Scientist: The target is an alcohol dehydrogenase from Obtectomera, possibly just one domain of it, and the binder is a 76-residue minibinder.

The target sequence is MDINSMAVMEWTVKFYKYMSLANGGKGGTIINVSSIFGYRITPFIPYYHASKYAVLGFSKSMGHEKNFQKFGVRVVTLCPGLTHTNLTANPNAWEDLLDEFVEDLQSNYDWQDPSAIGDGTVEIFREGDSGSAWVVEGSRPAEKIKF

The starting design is MNLSIAIGPQSASEEEFAEVMSKIHERFVEFLEEINEEDDELTEEEIQEKIEDFIDELYDELSSFEDIEFGLKVQF

How does it sit?

Colleague: Every structure and outcome here is a computational prediction, with no experimental check. The binder's first strand pairs with a target strand: binder Leu3, Ile5 and Ile7 make backbone hydrogen bonds with target Val33, Ile31 and Thr29, respectively. The binder's first helix lies along the target helix running from Pro114 toward Phe125, and reaches target Thr85 and Asn86. Its second strand rests against target Val8 and Trp11.

Scientist: What happens with E33G, in the binder's first helix?

Colleague: Predicted binding is essentially unchanged, so the starting design remains the parent sequence, the best so far, on which each candidate is built. Neither glutamate nor glycine holds a steady target contact here. Binder Met21 loses its packing on target Thr121, at no evident cost.

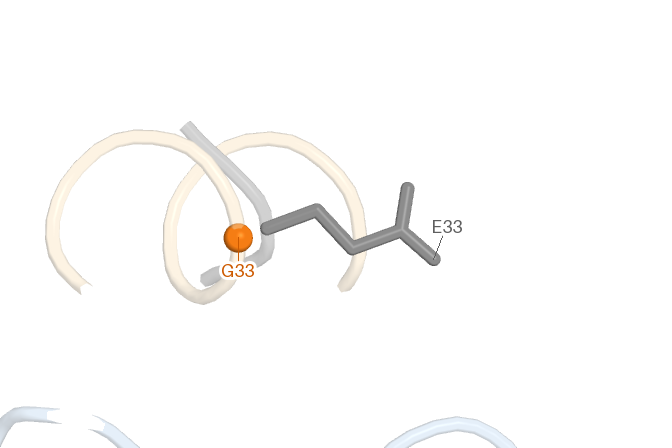
E33G, with no target residue near enough to draw; in close-ups the old side chain is gray, the new one orange and target residues blue. These views use one predicted model apiece and draw its polar contacts as dashes; the discussion ignores those that don't recur across predictions.

Scientist: And N2H/G8D, in the first strand and the loop after it?

Colleague: Predicted affinity stays about level, and neither replacement is kept. Binder Asn2 packs on target Val8 and hydrogen-bonds to Lys52. Histidine keeps Val8, adds packing on Asn32, Val33 and Val55, and hydrogen-bonds to the Val33 backbone instead. Binder Asp8 lacks the glycine's faint contacts. The pose shifts, with gains and losses elsewhere that may cancel.

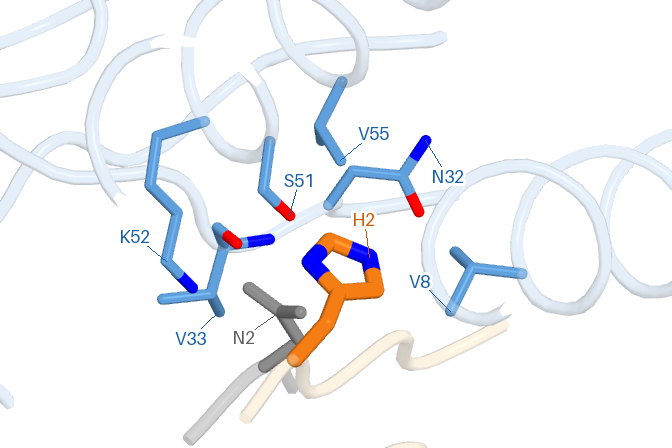
N2H with target Val8, Asn32, Val33, Ser51, Lys52 and Val55.

Scientist: What about I5N, in the middle of that strand?

Colleague: Predicted affinity is lower, so it is dropped. Binder Ile5 pairs with the backbone of target Ile31, whereas the asparagine candidate has no reliably modelled position. Asparagine is polar and favors strands less than isoleucine does, which may undermine the pairing.

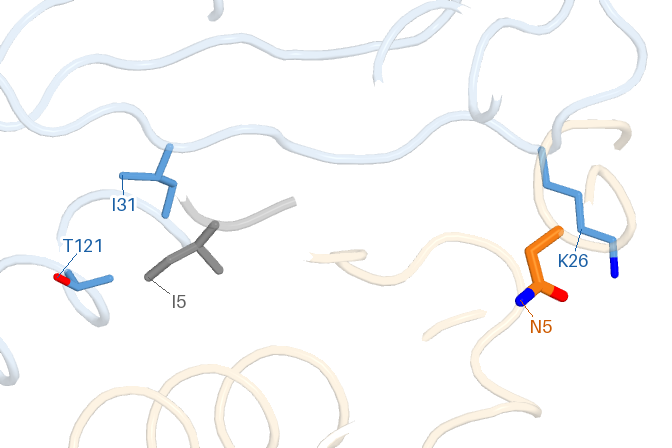
I5N laid onto the earlier design's pose, with target Lys26, Ile31 and Thr121.

Scientist: How does S22T fare, in the first helix?

Colleague: Predicted binding is unchanged, and serine stays. Binder Ser22 has no consistent target contact, and threonine, with its extra methyl group, only grazes target Val122.

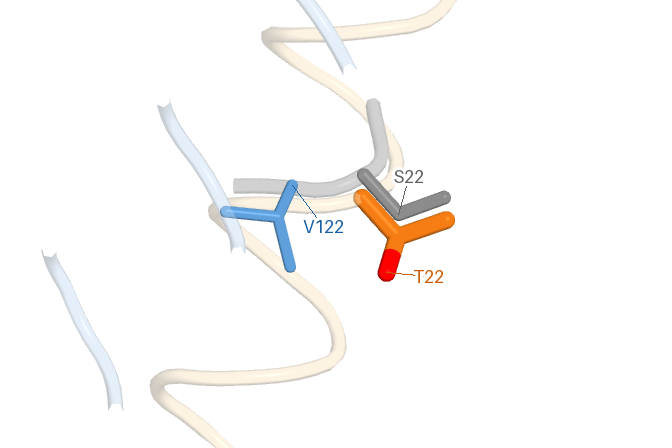
S22T beside target Val122.

Scientist: And L72F, in the second strand?

Colleague: This candidate is predicted to bind about as tightly as the parent sequence, which stands. Leucine and phenylalanine both merely brush target Trp11, so the new ring finds no real packing.

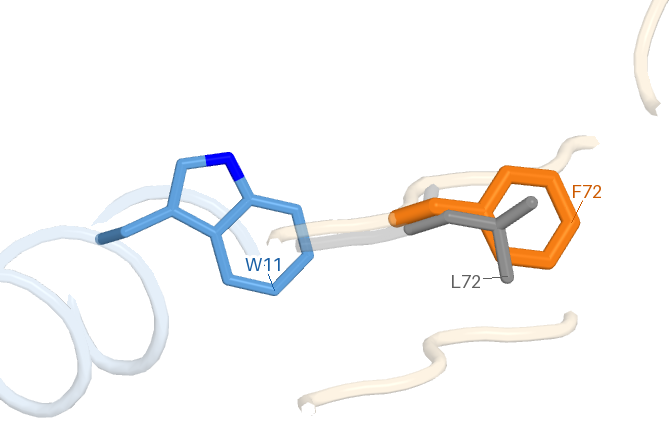
L72F beside target Trp11.

Scientist: What does N36Y do, late in the first helix?

Colleague: Predicted affinity holds steady, and it is not adopted. Binder Asn36 packs on target Thr85 and Asn86 and hydrogen-bonds to the Asn86 backbone. Tyrosine gives up that bond and packs on His84 and Thr85, apparently an even trade.

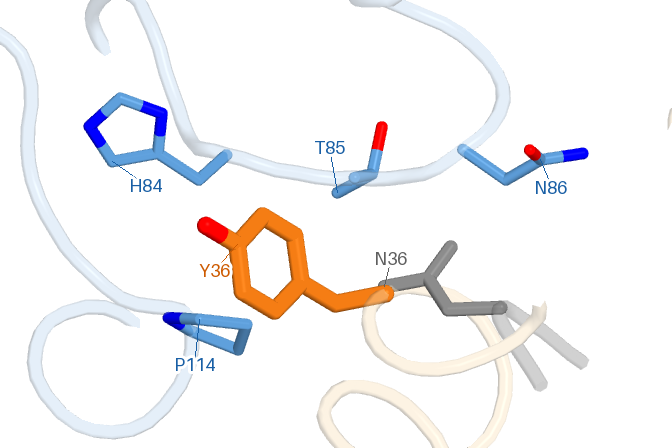
N36Y with target His84, Thr85, Asn86 and Pro114.

Scientist: And A18Q, earlier in that helix?

Colleague: Predicted binding is much the same, so alanine stays. Binder Ala18 hardly reaches target Arg126, while the longer glutamine hydrogen-bonds to it. Such a bond may gain little because both groups can also bond with water.

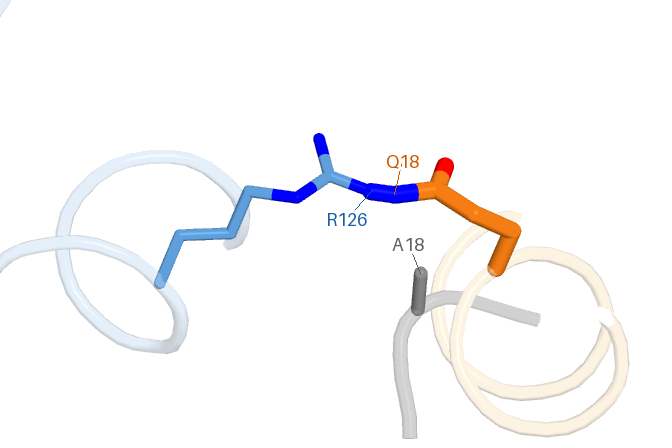
A18Q beside target Arg126.

Scientist: Back in the second strand, what about L72A?

Colleague: Predicted affinity is again unchanged, as is the parent sequence. Alanine skims target Trp11 just as leucine does. Elsewhere, binder Ser4 and Gln10 gain hydrogen bonds to target Thr12 and Arg74, and binder Phe28 packs on target Ile117, without net benefit.

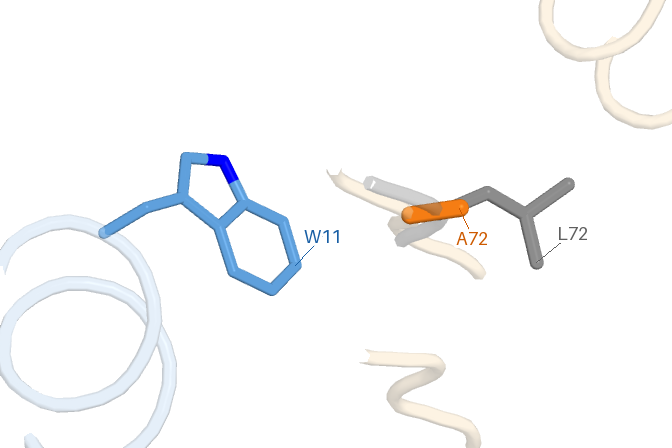
L72A beside target Trp11.

Scientist: What comes of E14R, near the start of the first helix?

Colleague: It is predicted to bind more weakly and is discarded. Binder Glu14 lightly touches target Arg126; with arginine, no dependable pose emerges. Swapping a negative charge for a positive one beside a target arginine plausibly introduces repulsion.

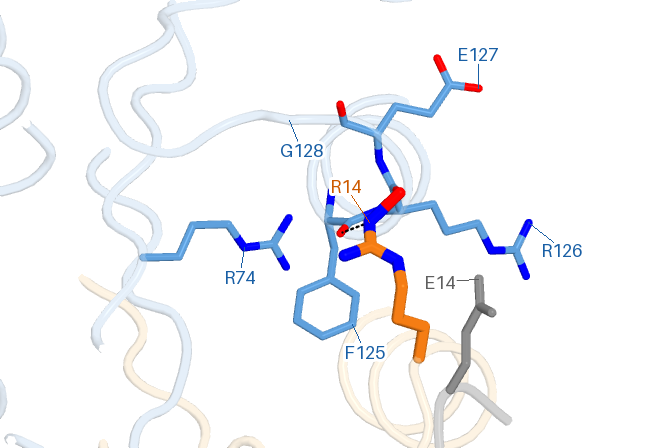
E14R with target Arg74, Phe125, Arg126, Glu127 and Gly128.

Scientist: And I7Q, in the first strand?

Colleague: Predicted binding is reduced, so isoleucine stays. Binder Ile7 pairs with the backbone of target Thr29 and packs on Phe125. With glutamine, the binder's placement is uncertain. A polar amide is probably a poor substitute for a hydrophobic side chain against that ring.

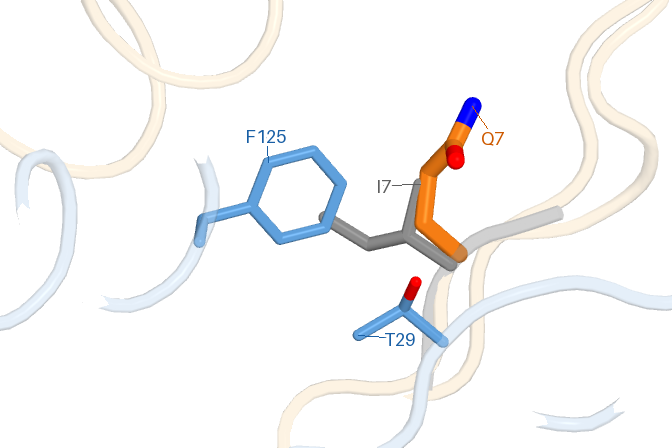
I7Q with target Thr29 and Phe125.

Scientist: How about G71D, in the second strand?

Colleague: Predicted affinity increases, and this candidate becomes the parent sequence. Binder Gly71 only grazes target Trp11 and Phe15, while aspartate packs on Phe15. The pose shifts too: binder Ile7 gains packing on target Ile31, binder Phe17 on target Val122, and binder Glu14 forms a salt bridge with target Arg126. Binder Ala6, His25 and Leu32 lose packing on target Phe15, Gly118 and Pro114, respectively. Aspartate is no obvious partner for an aromatic ring, so the benefit may come from this repositioning, or from replacing a flexible glycine in a strand.

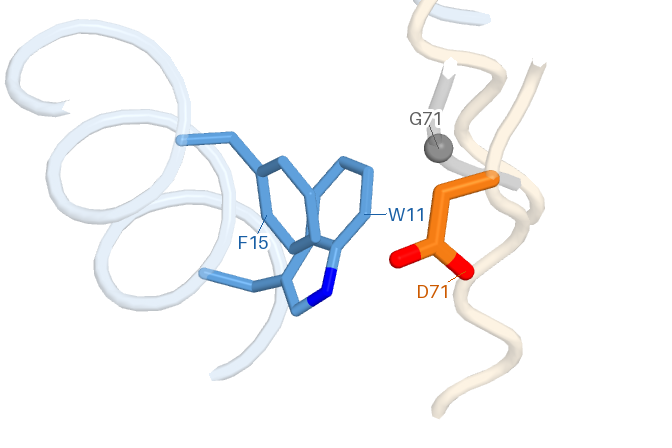
G71D with target Trp11 and Phe15.

Scientist: What happens with L72M next door?

Colleague: Predicted affinity decreases, and leucine is retained. Binder Leu72 has only a glancing contact with target Trp11, yet the methionine candidate has no trustworthy pose. The contacts don't explain this, given that phenylalanine and alanine are tolerated, although in the earlier parent sequence.

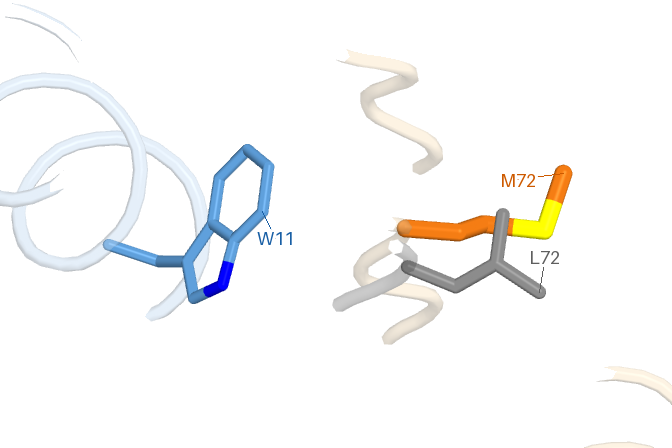
L72M beside target Trp11.

Scientist: And H25Y, midway along the first helix?

Colleague: Predicted affinity is much higher, so H25Y joins G71D in the parent sequence. Binder His25 packs only on target Ile117; tyrosine keeps that and extends to Pro80 and Thr83. The larger ring seems to fill space between the target's helix and the neighboring strand and loop, where proline offers a good surface for an aromatic group. Binder Ala6 also regains target Phe15, binder Ala18 packs on target Gly118, and binder Ser22 hydrogen-bonds to the backbone of target Pro114.

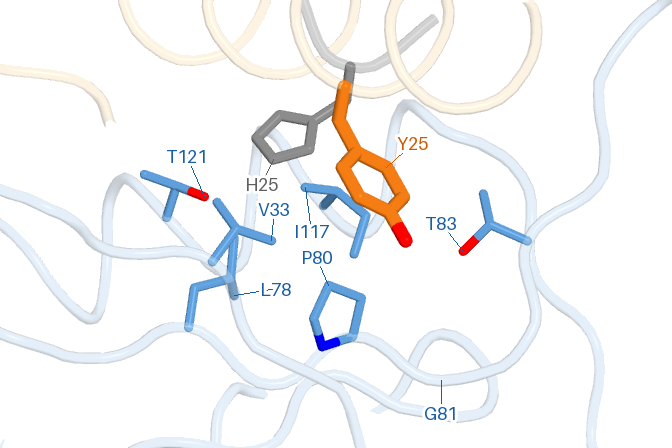
H25Y with target Val33, Leu78, Pro80, Gly81, Thr83, Ile117 and Thr121.

Scientist: What about D39K, in the loop after that helix?

Colleague: Predicted binding is unaffected, and the replacement is left out. Neither residue makes lasting contact with the target, which may be why reversing the charge matters so little here.

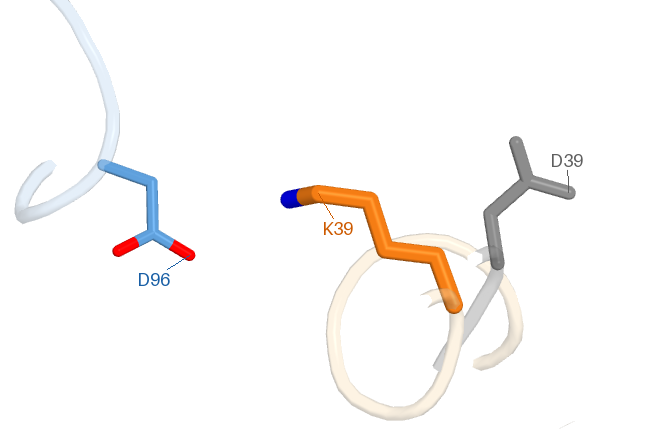
D39K with target Asp96.

Scientist: How does F17H, in the first helix, compare?

Colleague: It is predicted to bind far more weakly, so phenylalanine stays. Binder Phe17 packs on target Thr121, Val122 and Phe125, but histidine keeps only Phe125. The pose shifts, and despite some new contacts along the first strand, binder Met1 and Asn2 lose hydrogen bonds to target Lys52 and Ser51, respectively. A smaller, more polar ring probably cannot cover this largely hydrophobic patch.

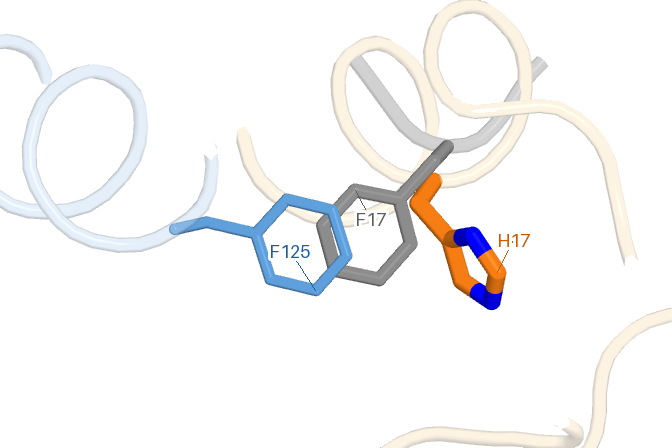
F17H beside target Phe125, with the old binder laid onto the new pose.

Scientist: And N36D, toward the other end of that helix?

Colleague: Predicted affinity is about the same, and asparagine stays. In the current parent sequence, binder Asn36 no longer has a steady target contact, and aspartate finds none either.

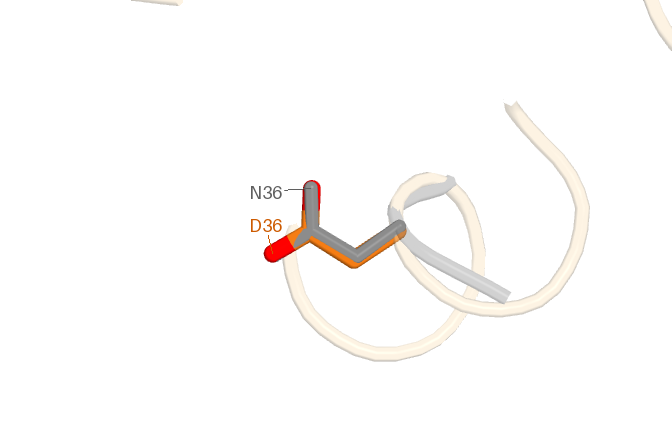
N36D, with no target residue near enough to draw.

Scientist: What of I5V/S13D, in the first strand and the loop before the first helix?

Colleague: Predicted binding is sharply reduced, and both are rejected. Binder Val5 keeps isoleucine's backbone pairing with target Ile31, and neither serine nor aspartate at binder position 13 holds a target contact. The contacts therefore don't explain the drop. Valine's smaller size might loosen packing, but the two replacements can't be judged separately.

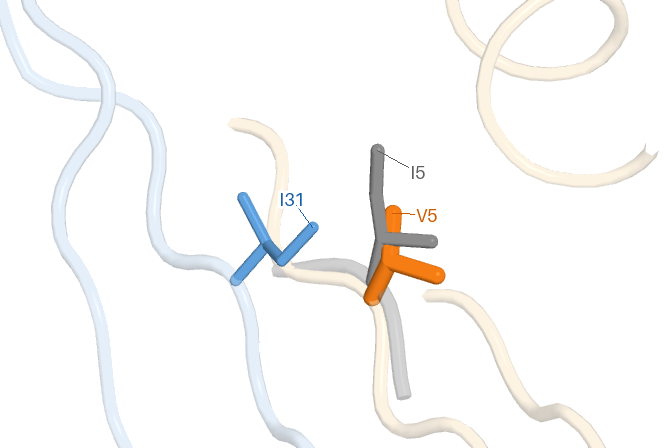
I5V beside target Ile31.

Scientist: And F76Q, at the binder's C-terminus?

Colleague: Predicted binding is unchanged, so the parent sequence stands. Binder Phe76 now only brushes target Asn4, and glutamine has no stable contact. The ring appears to contribute little.

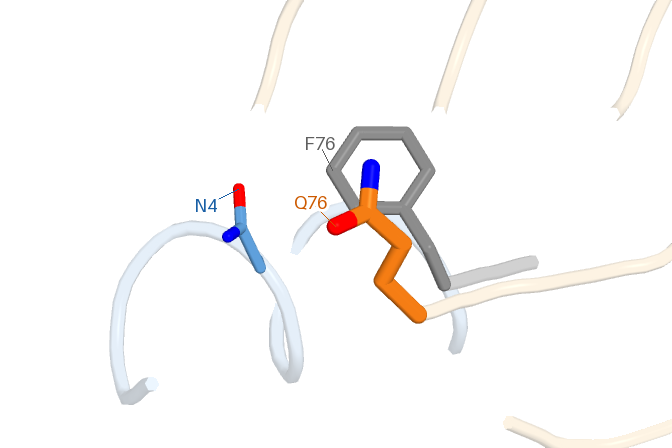
F76Q beside target Asn4.

Scientist: What about E14D/F76Q, which adds a replacement in the first helix?

Colleague: Predicted binding is improved, and both are carried forward. Binder Asp14, like the glutamate, packs on target Val122 and forms a salt bridge with Arg126, while binder Gln76 again sits free. Since F76Q alone is neutral, E14D probably supplies the gain, alone or through the combination. The shorter side chain may lose less freedom in forming the bridge, though the contacts show no difference.

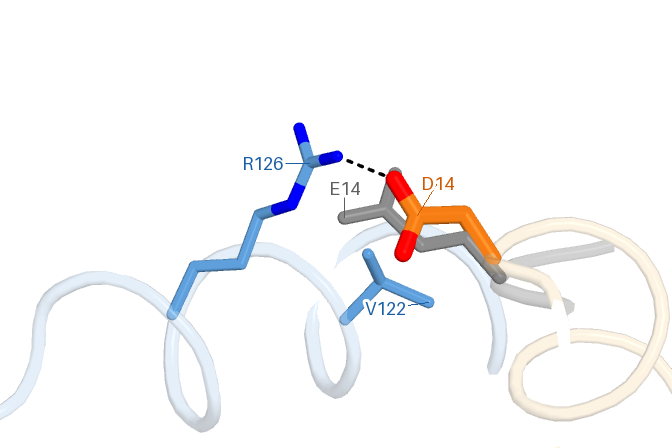
E14D with target Val122 and Arg126.

Scientist: Which design comes out best overall?

Colleague: That last candidate, carrying E14D/H25Y/G71D/F76Q. It is predicted to bind far more tightly than the starting design, and its interface is modelled with confidence.

Its sequence is MNLSIAIGPQSASDEEFAEVMSKIYERFVEFLEEINEEDDELTEEEIQEKIEDFIDELYDELSSFEDIEFDLKVQQ

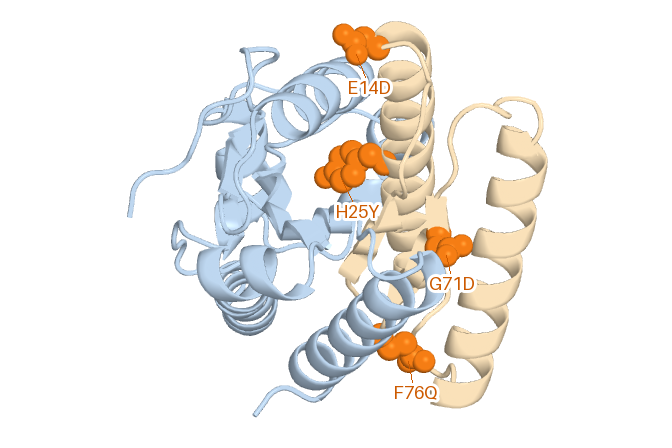
The whole final complex, with the target pale blue, the binder pale orange and side chains that differ from the start as orange spheres.

Scientist: So what does this target want from a binder?

Colleague: The predictions favor a strand paired with target Thr29, Ile31 and Val33, through binder Leu3, Ile5 and Ile7. Hydrophobic, strand-forming isoleucine is preferred at binder positions 5 and 7.

On the binder's first helix, they favor large aromatic side chains: Phe17 over target Thr121, Val122 and Phe125, and Tyr25 against target Val33, Pro80, Thr83 and Ile117. Binder position 14 suits an acid facing target Arg126, apparently aspartate best. On the second strand, binder Asp71 is preferred to glycine beside target Phe15, with binder Lys73 and Gln75 packing on target Trp11.

They disfavor polar amides at binder positions 5 and 7, arginine at 14 and histidine at 17, as well as L72M and I5V/S13D, for less clear reasons. The replacements at binder positions 33, 36, 39 and 76 make little difference on their own, and an added hydrogen bond, as with A18Q, need not raise predicted affinity.